Designing a minibinder for a PDZ domain-containing protein

The target is a PDZ domain-containing protein from Euteleostomi.

Target sequence: MSCKTQGVLLLCHPVTWQPSKDGERLIGRILLNKRMKDGSVPRDSGALLGLKVVGGKMTESGRLCAFITKVRKGSLADTVGHLRPGDQVLEWNGRFLQGATFKEVYNIILESKPEPQVELVVSRPIG

Starting binder sequence: QGPSEAFARRFAENMLRSLGVSSEEAASIFRSVIEASDKFQIGFGYNEQGVRQFLLAFLEHDPKYAALAERMRAYIRSQ

The two are predicted to dock like this:
Amino acid sequence: MSCKTQGVLLLCHPVTWQPSKDGERLIGRILLNKRMKDGSVPRDSGALLGLKVVGGKMTESGRLCAFITKVRKGSLADTVGHLRPGDQVLEWNGRFLQGATFKEVYNIILESKPEPQVELVVSRPIG
Amino acid sequence: QGPSEAFARRFAENMLRSLGVSSEEAASIFRSVIEASDKFQIGFGYNEQGVRQFLLAFLEHDPKYAALAERMRAYIRSQ
Repeated sequence: MSCKTQGVLLLCHPVTWQPSKDGERLIGRILLNKRMKDGSVPRDSGALLGLKVVGGKMTESGRLCAFITKVRKGSLADTVGHLRPGDQVLEWNGRFLQGATFKEVYNIILESKPEPQVELVVSRPIG
Repeated sequence: QGPSEAFARRFAENMLRSLGVSSEEAASIFRSVIEASDKFQIGFGYNEQGVRQFLLAFLEHDPKYAALAERMRAYIRSQ
């Protein structure tokens, strides 16, 4: 089995960043694992992630987008994902958030609650 | 809690009261909104649009608030 698939790549390299095709953004692929060392998923595992996402935000481009608005210091989003407020979330567990309304993003994130991990694709501007 | 969160709380509670919710229940609903936001990693802007969007989504997902969600949808349409 190779590390060429997105899921396998993230297991080999849980956080990767690469430039977008146009060179203006960094695209991050991040795996945040909710599982404890004993294999269990805590009841409040969502709080361990320590991030908040606002979906359905209309941008100047006229496109609905989802953005990280909070990252709690010391959380998985902070220490493993190195995520920042202002990062755009392109995908959540394989579901596209670009073009999605606030309610659609709400449903996508809520439906992912039982999963033991969150795989994110994010975008941030290069400098 | 910061000034923007205080605005969001007051706006949400005032809106709920205008839809016929008691002050006690409005406060309880807003606490549940904050808990859901933290639990599910879903935020909202601490402004009128953000509060309306999150509050409506929250109410629509809980069957015990179905009637309130409908009243809120009707209110938003009347704007």

All structures and effects described here come from computation, and none was measured experimentally.

What does phenylalanine in place of the binder's Gln41 do? Predicted affinity falls sharply. This loop glutamine hydrogen-bonds to the backbone of target Gly46 and rests against Leu49 and Leu51. The ring reaches target Ser45 and Trp92 but gives up Leu51 and that bond, suggesting the pocket prefers a polar group. The starting design remains the parent, the best design so far, on which each trial builds.

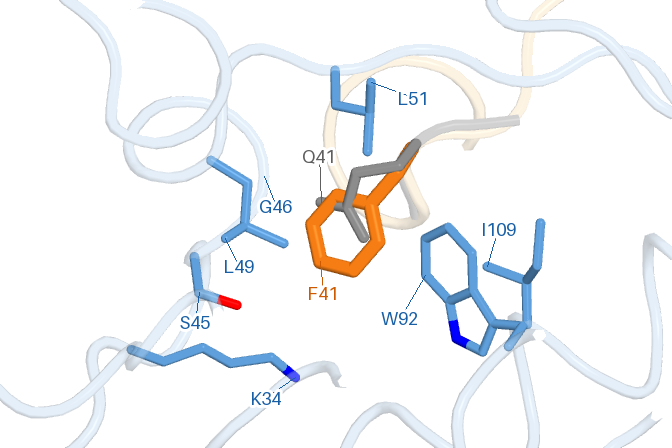
Phenylalanine (orange) in place of binder Gln41 (gray), with target Gly46, Leu49 and Trp92 (blue). In every panel, a dashed line is a polar contact in that particular model; the discussion ignores those that don't recur across predictions.

How does isoleucine in place of Gln53, in the binder's third helix, fare? It is predicted to diminish binding greatly and is dropped. Glutamine lies against target Phe102, whereas the variant cannot be placed reliably. Isoleucine branches close to the backbone and may fit poorly here, though no contacts confirm this.

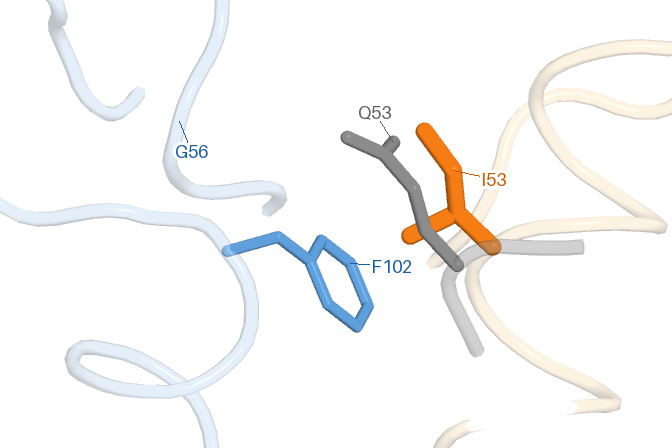
Isoleucine in place of binder Gln53, with target Gly56 and Phe102.

What if the binder has leucine in place of Ile42, leucine in place of Gln53 and glutamine in place of Glu60? Predicted affinity is much lower, so the parent stays. Leu42 still touches target Tyr106 and Ile109, and Leu53 still touches target Phe102, but the salt bridge from position 60 to target Lys103 becomes a hydrogen bond. Losing the charge pair may matter, as may either change in shape.

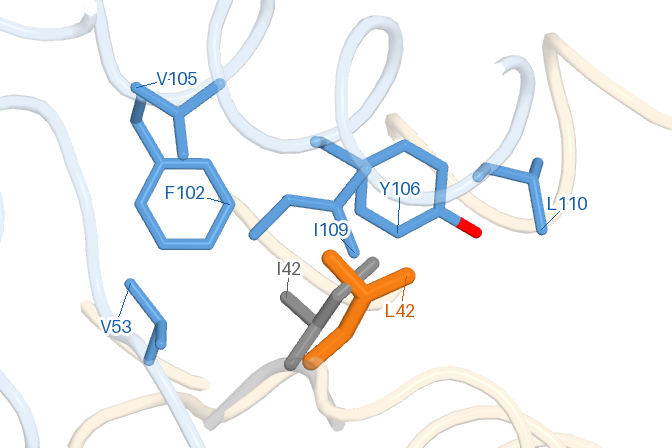
Leucine in place of binder Ile42, with target Val53, Tyr106 and Ile109.

What about phenylalanine in place of binder Ser37, isoleucine in place of Gln41 and tyrosine in place of Phe54? Predicted affinity falls steeply, and the set is discarded. In the parent, Ser37 and Gln41 hydrogen-bond to target Lys52 and Gly46, respectively, while Phe54 meets target Phe102 and Tyr106. The new side chains at 37 and 41 cannot form those bonds, but with no dependable model of the complex, the cause is uncertain.

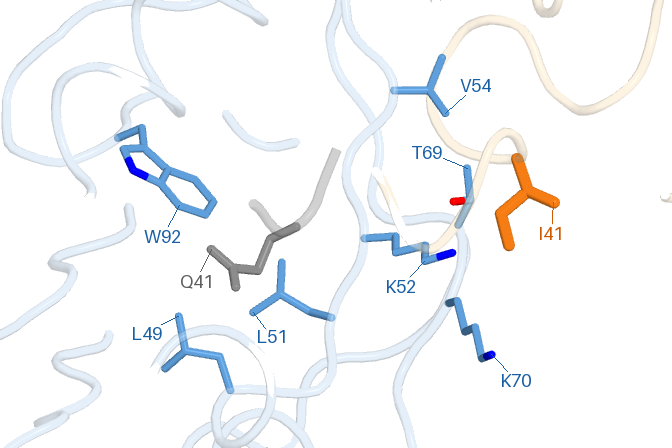
Isoleucine in place of binder Gln41, overlaid on the parent's pose, with target Leu49, Leu51 and Trp92.

How does the binder respond to valine in place of Ile42, leucine in place of Ala57 and tryptophan in place of Phe58? Together they are predicted to diminish binding severely, and the parent stands. All three original residues touch target Tyr106, Phe58 only faintly. Two larger side chains might crowd that area, but the variant's placement is too uncertain to tell.

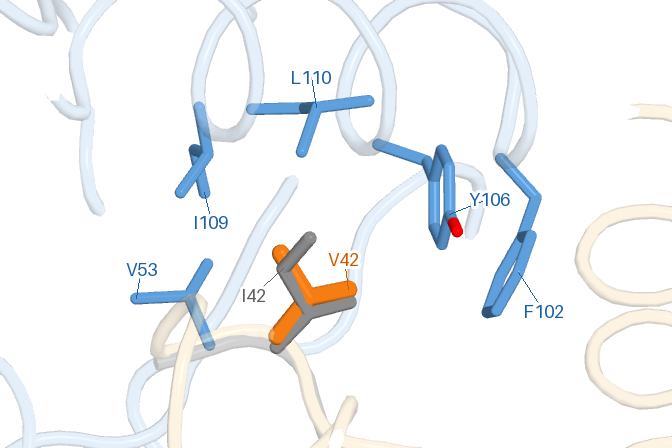
Valine in place of binder Ile42, with target Phe102, Tyr106 and Ile109.

What follows from methionine in place of Phe40, in the binder's second helix? Predicted affinity rises, and this becomes the parent. The ring lay against target Leu110 and Lys113; the flexible methionine lies against Tyr106 and Leu110, perhaps fitting the target helix better. The backbones of binder Ser37 and Met40 now bond to target Lys52, replacing side-chain links from Ser37 and Asp38. Binder Lys39 also loses its close approach to the like charge of target Lys113, which may help.

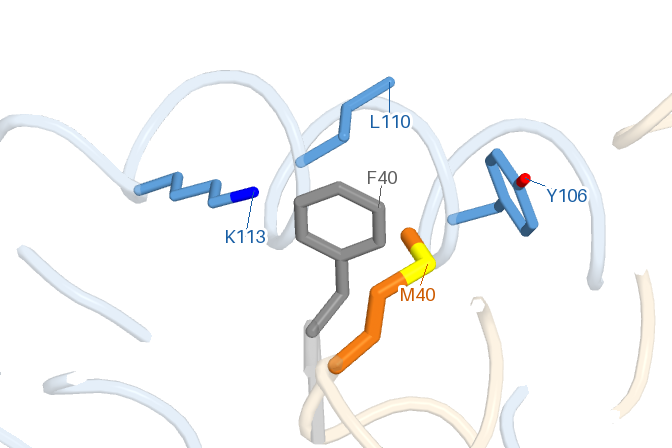
Methionine in place of binder Phe40, with target Tyr106, Leu110 and Lys113.

What do phenylalanine in place of Gln41 and alanine in place of Gly43 do to this parent? Predicted affinity is far lower, and neither is kept. Alanine adds contacts with target Lys52 and Thr69, and both positions retain their backbone pairing with target Val53. The ring again forfeits the bond to target Gly46, a plausible cost, and the backbone bonds to Lys52 disappear too.

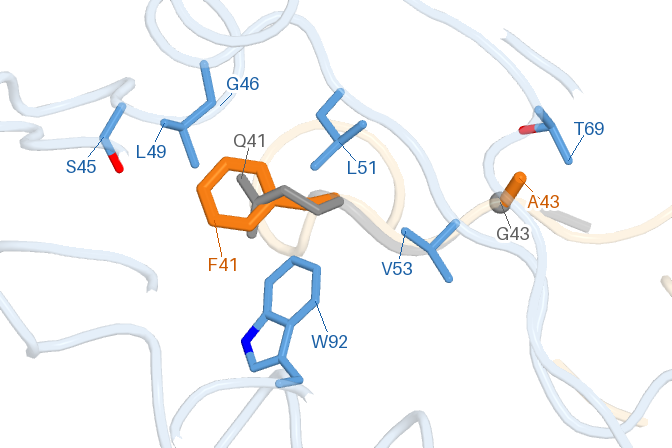
Phenylalanine in place of binder Gln41 and alanine in place of Gly43, with target Gly46, Val53 and Thr69.

And methionine in place of binder Gln41, with tryptophan in place of Phe54? The pair is predicted to diminish binding greatly and is set aside. Methionine occupies glutamine's pocket without its hydrogen bond to target Gly46, while tryptophan holds target Phe102 but loses Tyr106. Either loss could outweigh gains elsewhere, such as the restored salt bridge between binder Asp38 and target Lys52.

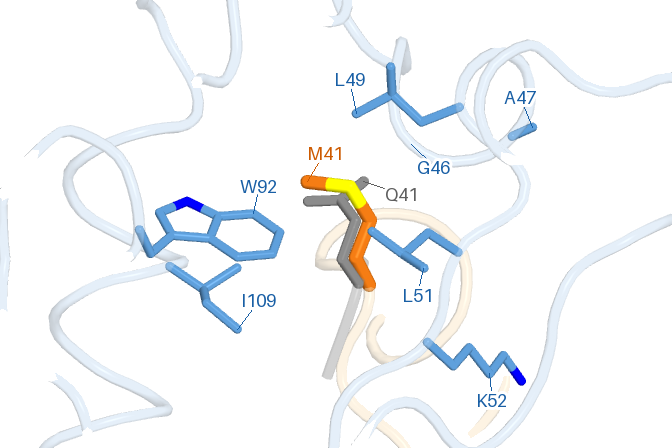
Methionine in place of binder Gln41, with target Gly46, Leu49, Leu51 and Trp92.

What comes of valine in place of binder Ile42 and methionine in place of Phe54? Predicted affinity is higher, and both carry forward. Their partners are unchanged: target Tyr106 and Ile109 for valine, Phe102 and Tyr106 for methionine. Target Lys52 trades its bonds to the binder's backbone for the side chains of Ser37 and Asp38. Slimmer residues may settle more easily around Tyr106, though neither replacement can be credited alone.

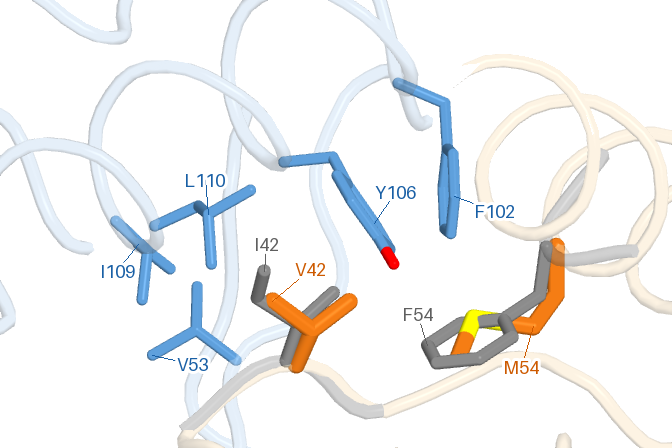
Valine in place of binder Ile42 and methionine in place of Phe54, with target Phe102, Tyr106 and Ile109.

What is the effect of leucine in place of binder Met40? Predicted affinity is about the same, so the parent keeps methionine. Both side chains cover target Tyr106 and Leu110, suggesting that this patch accepts either medium-sized hydrophobic shape.

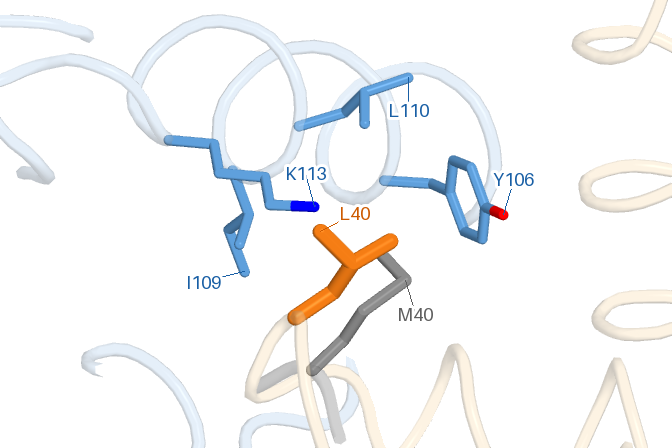
Leucine in place of binder Met40, with target Tyr106 and Leu110.

How do tryptophan in place of Met54 and valine in place of His61, both in the binder's third helix, fare? Predicted affinity falls a long way, and both are dropped. The original pair spans target Phe102, Tyr106 and Leu110, but the variant yields no trustworthy bound structure. Tryptophan may be too bulky, and valine generally suits helices poorly; this trial cannot separate the two.

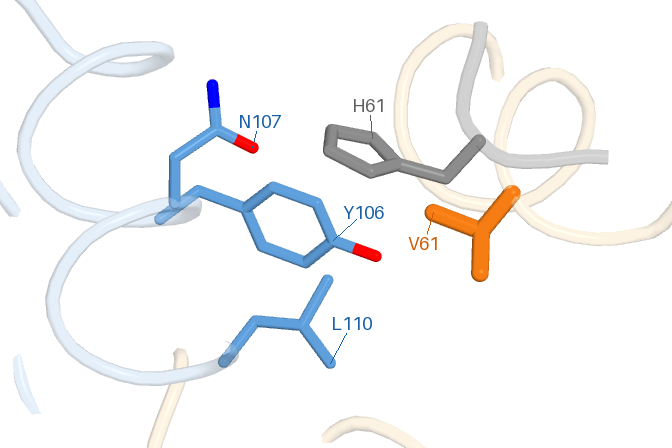
Valine in place of binder His61, with target Tyr106, Asn107 and Leu110.

What does phenylalanine in place of Gln41 do in the current parent? Predicted affinity is again much lower, and glutamine stays. The ring reaches target Ile109 but loses Leu51 and the hydrogen bond to Gly46. Added hydrophobic contact apparently cannot make up for them.

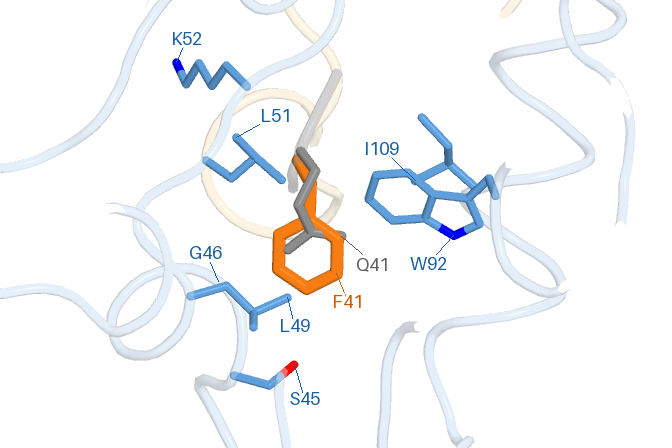
Phenylalanine in place of binder Gln41, with target Gly46, Trp92 and Ile109.

What if the binder takes leucine in place of Met40, asparagine in place of Gln41 and asparagine in place of His61? The combination is predicted to boost binding and becomes the parent. The shorter amide of Asn41 bonds to the target backbone at Leu51 as well as Gly46. Asn61 keeps its contact with target Tyr106 and Leu110 and adds a hydrogen bond to Asn107. Leu40 retains methionine's partners and was neutral alone, so the gain probably comes from one or both asparagines.

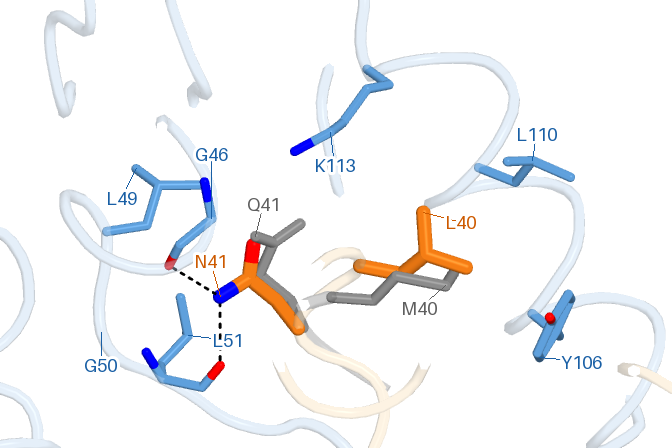
Asparagine in place of binder Gln41 and leucine in place of Met40, with target Gly46, Leu51 and Leu110.

What about tyrosine in place of Asp38, in the binder's second helix? Predicted affinity hardly moves, and aspartate is retained. The salt bridge to target Lys52 gives way to packing against that lysine, and binder Leu40 picks up target Lys113. The new contacts may offset the lost charge pair.

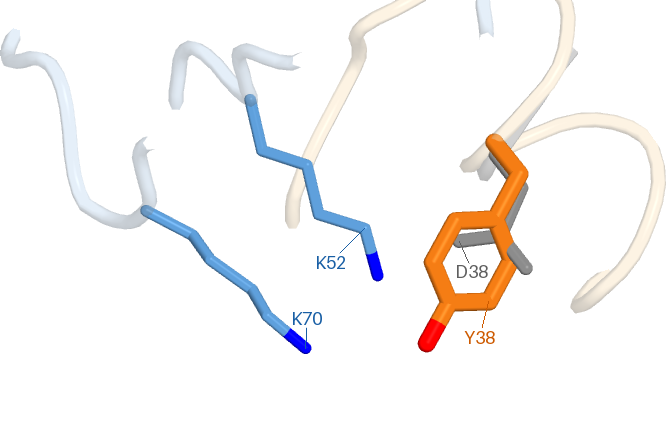
Tyrosine in place of binder Asp38, with target Lys52 and Lys70.

What happens with arginine in place of binder Lys39? Predicted affinity is essentially unchanged, so lysine stays. A backbone hydrogen bond to target Lys113 is exchanged for packing by binder Arg39 and Leu40, seemingly an even trade that preserves the positive charge.

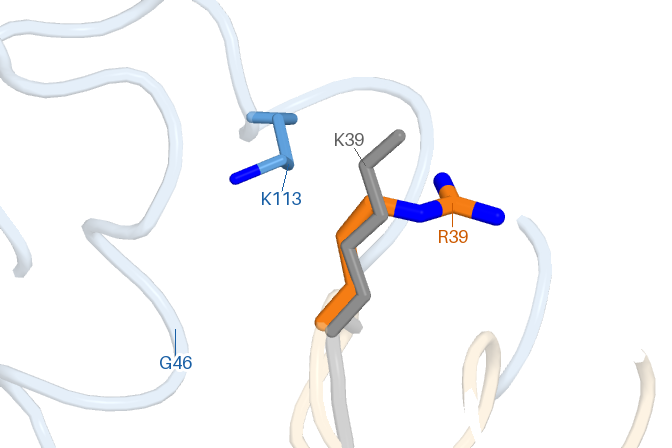
Arginine in place of binder Lys39, with target Gly46 and Lys113.

How does alanine in place of binder Gln53 compare? Predicted affinity holds roughly level, and the parent is kept. Alanine still touches target Phe102, so the amide seems dispensable, and isoleucine's earlier cost more likely reflects its branched shape.

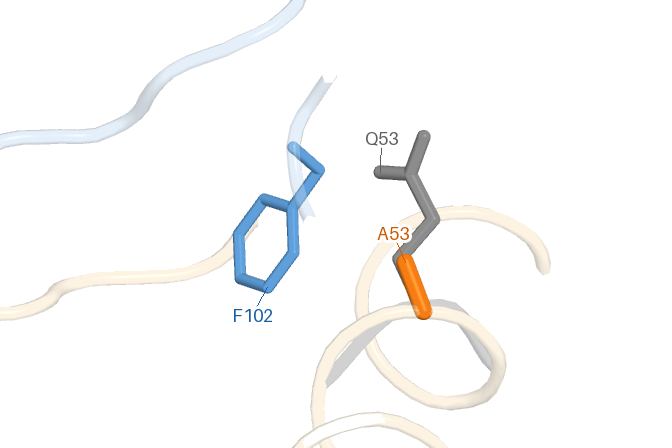
Alanine in place of binder Gln53, with target Phe102.

The best design overall carries Leu40, Asn41, Val42, Met54 and Asn61, and its predicted affinity is much higher than the starting binder's.

Final sequence: QGPSEAFARRFAENMLRSLGVSSEEAASIFRSVIEASDKLNVGFGYNEQGVRQMLLAFLENDPKYAALAERMRAYIRSQ

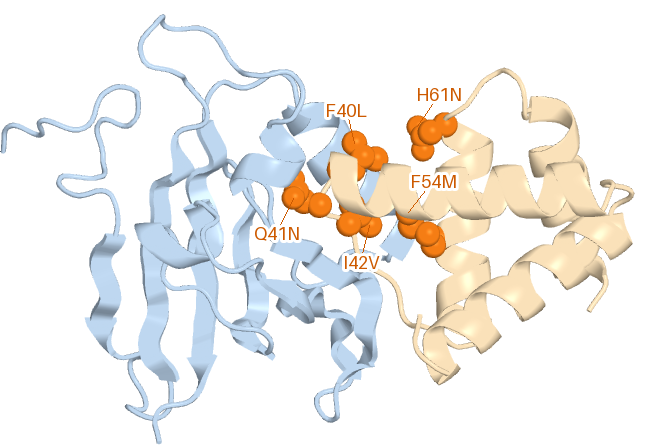
The final complex, with the target pale blue, the binder pale orange and side chains that differ from the start as orange spheres.

What does this target want from a binder? The predictions favor a loop whose backbone pairs with target Val53 at binder positions 41 and 43, with an amide at 41 bonding to the backbone of target Gly46 and ideally Leu51. They favor modest, nonaromatic hydrophobic side chains at binder positions 40, 42 and 54, covering target Phe102, Tyr106, Ile109 and Leu110. Around this core, binder Ser37 and Asp38 engage target Lys52, binder Glu60 pairs with target Lys103, and binder Asn61 bonds to target Asn107, although positions 38 and 39 allow some variation.

The predictions argue against phenylalanine at binder position 41 and isoleucine at 53. Other hydrophobic residues at 41, larger rings at 54 and loss of the charge at 60 also look unfavorable, though these appear only alongside other replacements.